Side-chain swaps in a nanobody against a thioredoxin-like fold protein

The target is a thioredoxin-like fold domain-containing protein from Alphaproteobacteria.

Target sequence: MKLNISKFLIICIFFIFSKHEIVKAKTDEEIFLGNKDAKIIVIEYASMTCSHCANFHKEVYPKIKENYIDTNKIKFIFRDFPLDKQALFGSVLAKCAPKEKYFDFVKLILNTQKKWIASDNTFQDKLKNIGKLAGLNENKINTCFKDEQIVDNILKSRSDAEKKYNITSTPSLIINEKKYSAMSYETFEKIIESLIN

Starting nanobody, numbered sequentially along the chain: QVQLVETGGGLVQPGGSLRLSCAASGFTVDVFINGWARQVPGKGLEWVSRIFIAGSTLYQDSVKGRFTISRDNAKSTVYLQMNSLKPEDTAVYYCAKLVFLGDRIRRLWGQGTQVTVSS

Co-folded model of the target and the binder:
Amino acid sequence: MKLNISKFLIICIFFIFSKHEIVKAKTDEEIFLGNKDAKIIVIEYASMTCSHCANFHKEVYPKIKENYIDTNKIKFIFRDFPLDKQALFGSVLAKCAPKEKYFDFVKLILNTQKKWIASDNTFQDKLKNIGKLAGLNENKINTCFKDEQIVDNILKSRSDAEKKYNITSTPSLIINEKKYSAMSYETFEKIIESLIN
Amino acid sequence: QVQLVETGGGLVQPGGSLRLSCAASGFTVDVFINGWARQVPGKGLEWVSRIFIAGSTLYQDSVKGRFTISRDNAKSTVYLQMNSLKPEDTAVYYCAKLVFLGDRIRRLWGQGTQVTVSS
Repeated sequence: MKLNISKFLIICIFFIFSKHEIVKAKTDEEIFLGNKDAKIIVIEYASMTCSHCANFHKEVYPKIKENYIDTNKIKFIFRDFPLDKQALFGSVLAKCAPKEKYFDFVKLILNTQKKWIASDNTFQDKLKNIGKLAGLNENKINTCFKDEQIVDNILKSRSDAEKKYNITSTPSLIINEKKYSAMSYETFEKIIESLIN
Repeated sequence: QVQLVETGGGLVQPGGSLRLSCAASGFTVDVFINGWARQVPGKGLEWVSRIFIAGSTLYQDSVKGRFTISRDNAKSTVYLQMNSLKPEDTAVYYCAKLVFLGDRIRRLWGQGTQVTVSS
């Protein structure tokens, strides 16, 4: 029996190198809920000052969470699309939270819009007070509000969405790469059930 | 009224260089992100490069190592140094800025400048 070890070693090395190239695709560090490996990916683009975003999180999102996120049927991602200066600061406050509290802070900031949105510059102090009541250190919040890298990441999210999906309004949902506007839970359910089946 | 004015386009031979600049006129606004996009014949608008508040940069893969974005914040001006130009770089190049306009966050676009790479 003649075995050509040189040919087998070359093939094995080629497979190893090919698998190392695939490893580059593992750089997804984005915060998510639900199943990391779900076939159905739902991305919400929202502005922290958008009243329709707040209504979506009040009336629709809890049912999505109960029926699809908590049951591991989808991967859910929240992305910033700030429409104004106050929304930008709201997004910074959410990013200032520990990663495991991120979605709780998004919900808090959206649900308390009437408490912090202002017609003057007092909105920043009002946002800080919300963050402090939620357990963040004031010095950490002040540092976050001046952190140009946090701001750049939020504005990159908006710029990428403008290019990739032509998003011009909020909330926008991306479901498996298709763009949708705000919708009822019943409409969301129909879309997801068609993709599962 | 803020206007973006691109300069520095033109005709150049393959392997040549051009430097684009884009200045804001009208009044000074806070600029978050400066960028360059291009309209290649027969294709949609595509990002070429962006420079962010903290100074980090992004480049399209096809121009990486050949193009360099820079800015002068005091002059509200963004630059694109284009070296080793190829015929494939032929396009209308647009300046883009993400700014505050009042309380709103707005995308501003320039009028465009033609870059043609041909022997």

All structures and effects on binding described here are computed predictions, not laboratory measurements.

The first variant of the binder is Phe52Tyr + Ile105Leu. Phe52, in CDR2, rests against target Asp152 and Lys156, while Ile105, in CDR3, lies against the target's Pro82–Asp84 loop and Arg158, with backbone hydrogen bonds to Leu83 and Arg158. The pair yields a binder predicted to grip less firmly than the starting design, which remains the incumbent, or best design so far. No reliable pose emerges, and neither the added hydroxyl nor the altered branching can be blamed alone.

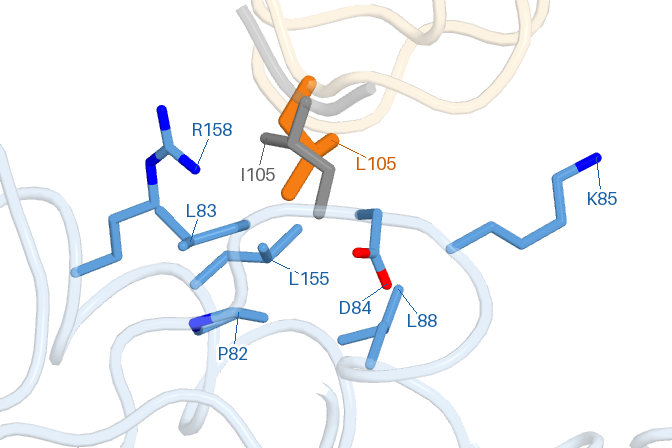
Ile105Leu by target Pro82–Lys85 and Arg158, with the old side chain gray, the new one orange and target residues blue. Throughout, dashed lines are the polar contacts of just the one model drawn; the text counts only contacts that most of the models share.

Ser56Ile replaces a CDR2 serine that has no consistent partner on the target. This variant is predicted to bind far less strongly than the incumbent. Its placement is uncertain, but a bulky hydrocarbon may be ill suited to the polar target surface nearby.

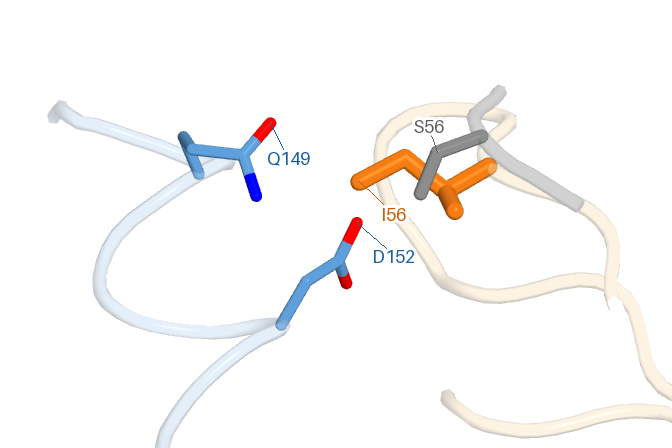
Ser56Ile with target Gln149 and Asp152.

Phe100Ile + Arg104Leu alters CDR3, where Phe100 leans on target Lys85 and Arg104 only grazes target Leu83 and Asp84. The modelled interaction suffers. There is no dependable pose to interpret, and the cost could lie in losing the aromatic ring, the charged side chain or both.

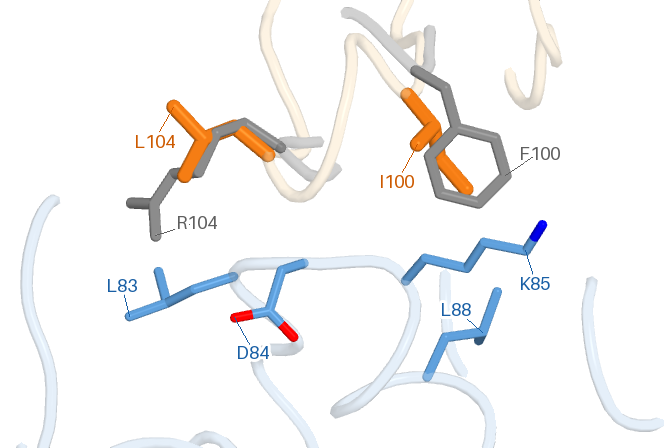
Phe100Ile + Arg104Leu with target Leu83, Asp84, Lys85 and Leu88.

Ile105Asp changes only the binder residue that sits against the target's Pro82–Asp84 loop and Arg158. In brief, the prediction is far worse. The binder cannot be placed with confidence. A short carboxylate probably fails to replace the hydrophobic packing, and target Asp84 may repel it.

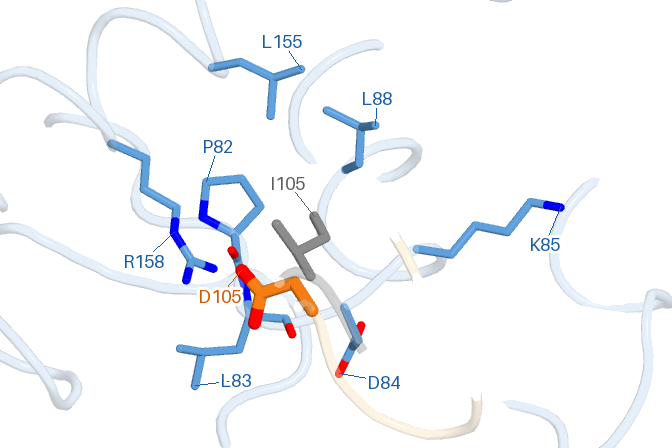
Ile105Asp laid onto the earlier design's pose, among target Pro82–Lys85, Leu88, Leu155 and Arg158.

Leu58Tyr exchanges a CDR2 leucine that lies along target Lys156. It yields a binder expected to grip about as firmly as the incumbent, and is not retained. The tyrosine makes no lasting contact, which suggests that packing here is dispensable. Elsewhere, binder Ile53 leaves target Val151, while binder Arg50 approaches target Lys156 and hydrogen-bonds to Ser159.

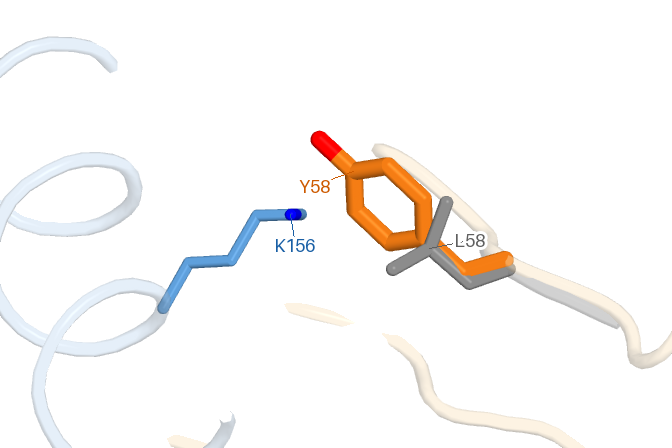
Leu58Tyr beside target Lys156.

Ala54Ser + Ser56Asn also falls in CDR2. Ala54 touches target Glu148 and bonds through its backbone to Asp152, whereas Ser56 has no regular contact. The variant is predicted to bind far more strongly, and becomes the incumbent. Ser54 keeps the alanine's contacts and adds hydrogen bonds to target Gln149 and Asp152, and Asn56 also bonds to Gln149. Binder Arg50 gains a bond to target Ser159, while binder Ile53 stops packing against Asp152. Small, neutral hydrogen-bonding groups appear to suit this polar, acidic stretch of helix.

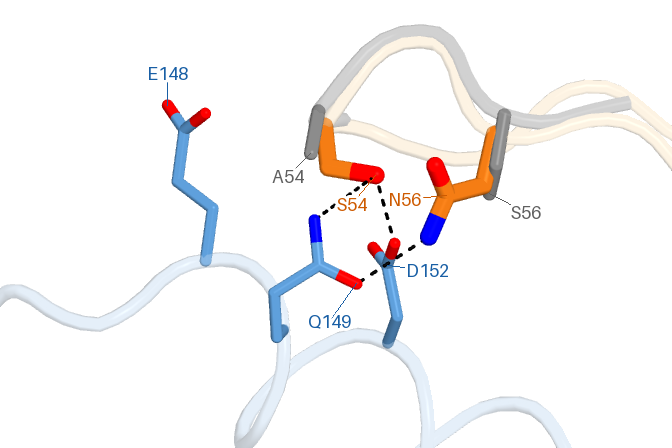
Ala54Ser + Ser56Asn with target Glu148, Gln149 and Asp152.

Ile53Val + Asn56Asp shortens a binder isoleucine that contacts target Glu148 and bonds through its backbone to Asp152, and puts a charge on the partner of target Gln149. The computed interaction suffers greatly, and no trustworthy pose results. Repulsion from the target's nearby acids is plausible, but cannot be separated from reduced packing by the valine.

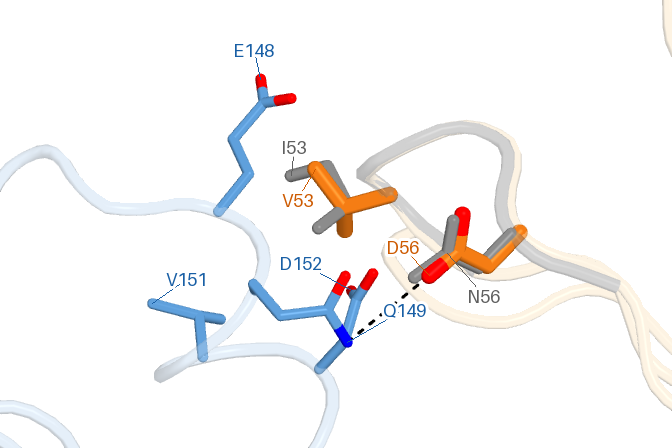
Ile53Val + Asn56Asp with target Glu148, Gln149, Val151 and Asp152.

Ser54Ala removes the binder hydroxyl that bonds to target Gln149 and Asp152, leaving binder Asn56 in place. The predicted verdict is far worse. Alanine retains the contact with target Glu148 and the backbone bond to Asp152, but the side-chain bonds vanish. This single swap isolates the Ser54 hydroxyl as a major contributor, most likely through those bonds.

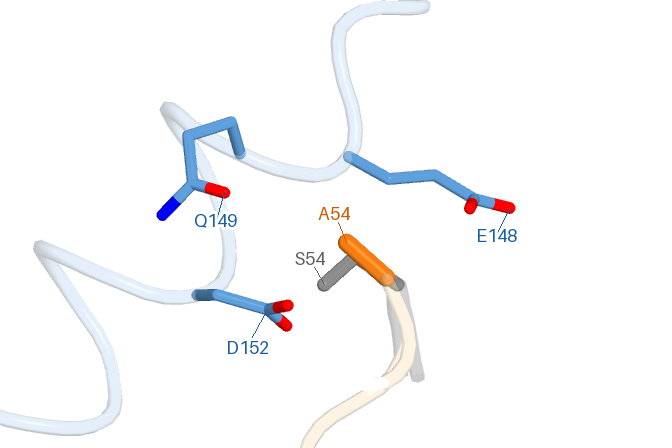
Ser54Ala with target Glu148, Gln149 and Asp152.

Leu58Asp puts an acid in place of the binder leucine resting on target Lys156. It yields a binder predicted to grip more firmly, which becomes the incumbent. Asp58 only brushes Lys156, so direct contact does not explain the gain. Binder Arg50 now lies close to that lysine, and a neighbouring negative charge may ease the repulsion between them, as neither leucine nor tyrosine would.

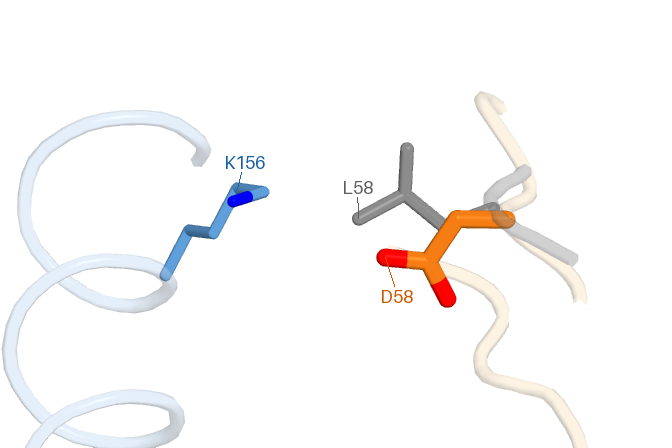
Leu58Asp beside target Lys156.

Arg50Gln + Arg104Lys replaces two binder arginines. Arg50, in CDR2, sits near target Lys156, bonds to Ser159 and forms a salt bridge with Asp160, while Arg104 skims target Leu83 and Asp84. In the model, this variant binds less strongly than the incumbent. Gln50 keeps the Ser159 bond, Lys104 stays peripheral, and binder Asp58 gains a salt bridge to Lys156. The missing Asp160 bridge is a plausible cause, although the swaps are not tested separately.

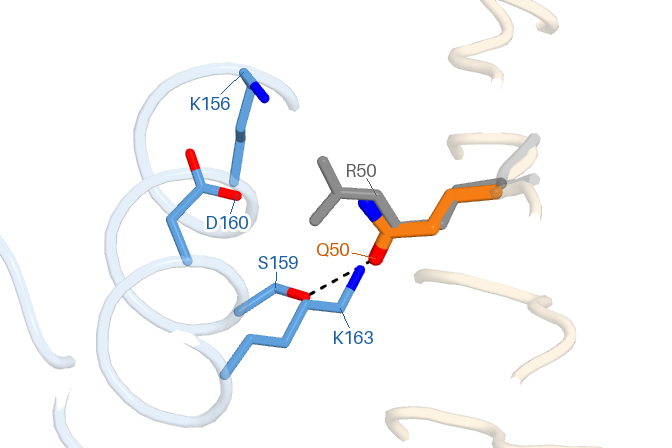
Arg50Gln with target Lys156, Ser159, Asp160 and Lys163.

Arg104Ile changes only the CDR3 arginine at the margin of target Leu83 and Asp84. The predicted interaction suffers. Isoleucine touches the same residues just as lightly, and binder Arg50 loses its bond to target Ser159. The local contacts offer no explanation, though a β-branched hydrophobic residue might disturb the loop's shape.

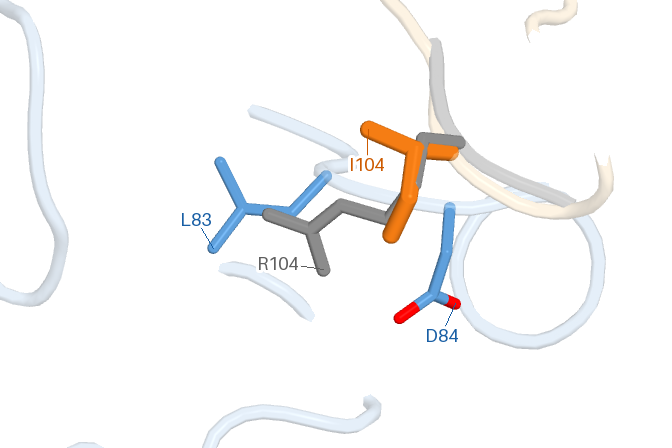
Arg104Ile with target Leu83 and Asp84.

Ile53Asn replaces the CDR2 residue that lies against target Glu148 and makes a backbone bond to Asp152. In a word, the prediction is worse. Asn53 scarcely reaches either, and binder Ser54 loses its own Glu148 packing and backbone bond to Asp152. The isoleucine's nonpolar bulk probably helps seat this turn on the helix.

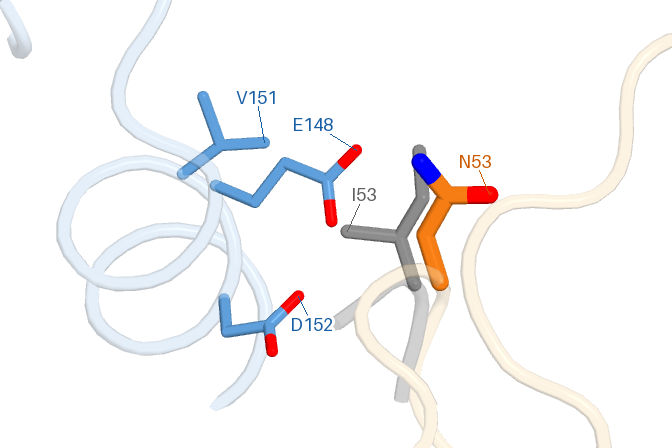
Ile53Asn with target Glu148, Val151 and Asp152.

Arg50Tyr + Asp103Lys removes the binder's partner for target Ser159 and Asp160, and reverses the charge of a CDR3 residue whose backbone pairs with that of target Lys85. It yields a binder expected to grip far less firmly than the incumbent. Tyr50 hardly meets Ser159 and has no bridge to Asp160. Lys103 keeps the backbone pairing and adds a bond to the backbone of target Ser119, while binder Asp58 bridges to target Lys156. The loss of Arg50 is again suspect, but Lys103 may share the cost.

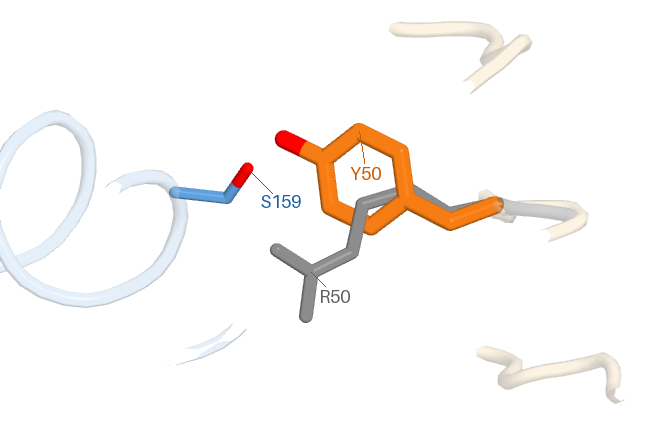
Arg50Tyr beside target Ser159, with the old binder laid onto the new pose.

Phe32Leu trims a CDR1 side chain that contacts target Leu88 and Leu155. This variant is predicted to bind more strongly and takes over as incumbent. Leu32 keeps only the Leu155 contact, binder Leu98 shifts from target Leu155 to Arg158, and binder Arg107 settles against target Glu162. A smaller hydrophobic residue may let CDR3 fit the helix more comfortably.

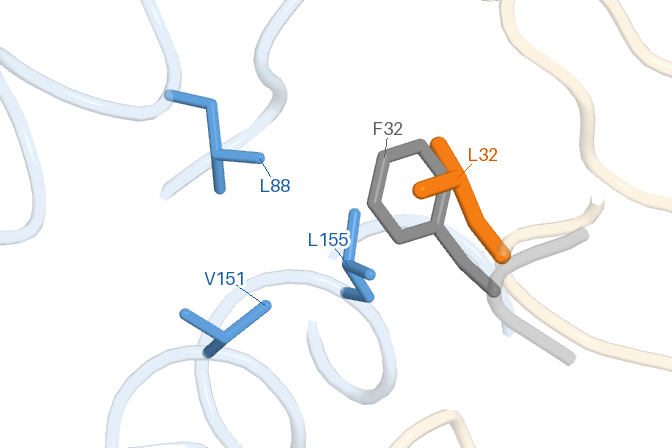
Phe32Leu with target Leu88, Val151 and Leu155.

Arg104His swaps the binder arginine that lightly touches target Leu83 and Asp84. The modelled interaction is essentially unaffected, and the incumbent stays. Histidine is equally peripheral, and binder Arg107 loses its packing against target Glu162. Taken with the isoleucine result, this suggests that polarity may matter more here than arginine itself.

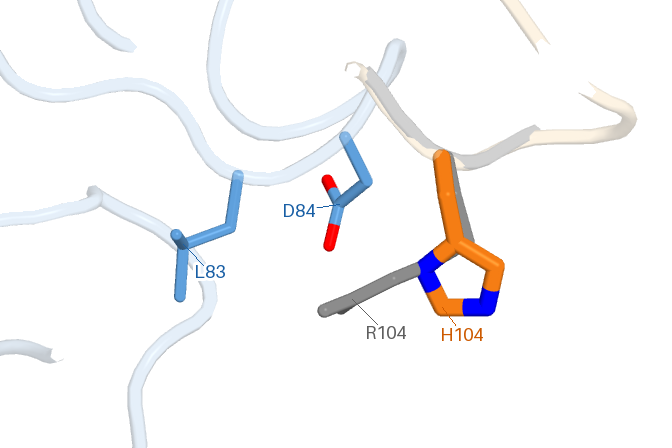
Arg104His with target Leu83 and Asp84.

The best design overall carries Phe32Leu + Ala54Ser + Ser56Asn + Leu58Asp. Its interface is modelled with confidence, and it is predicted to bind far more strongly than the starting nanobody.

Final sequence: QVQLVETGGGLVQPGGSLRLSCAASGFTVDVLINGWARQVPGKGLEWVSRIFISGNTDYQDSVKGRFTISRDNAKSTVYLQMNSLKPEDTAVYYCAKLVFLGDRIRRLWGQGTQVTVSS

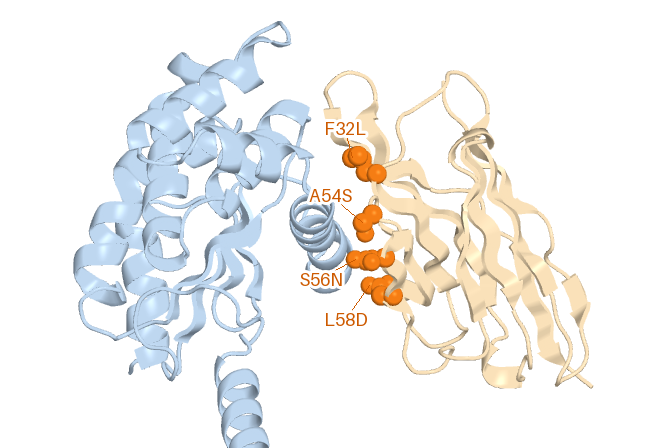
The whole final complex, with the target pale blue, the binder pale orange and side chains that differ from the start as orange spheres.

The predictions favor a binder that follows the target's helical surface from Glu148 to Lys163 and holds the adjacent loop with CDR3. At the acidic end of the helix, they prefer nonpolar bulk at binder position 53, a serine hydroxyl at 54 and a neutral polar residue at 56. Further along, they favor leucine over phenylalanine at binder position 32, against target Leu155, an acid at 58 near target Lys156, and probably arginine at 50 to bridge to target Asp160. On the loop, binder Ile105 supplies hydrophobic packing and backbone bonds. Binder Phe52 and Phe100 are best retained, though each is changed only in a pair, while Ile33, Trp47, Leu98 and Arg107 make contacts that no swap tests. The predictions argue against an acid at binder position 105, isoleucine at 56 or 104, asparagine at 53, alanine at 54 and, less certainly, a negative charge at 56.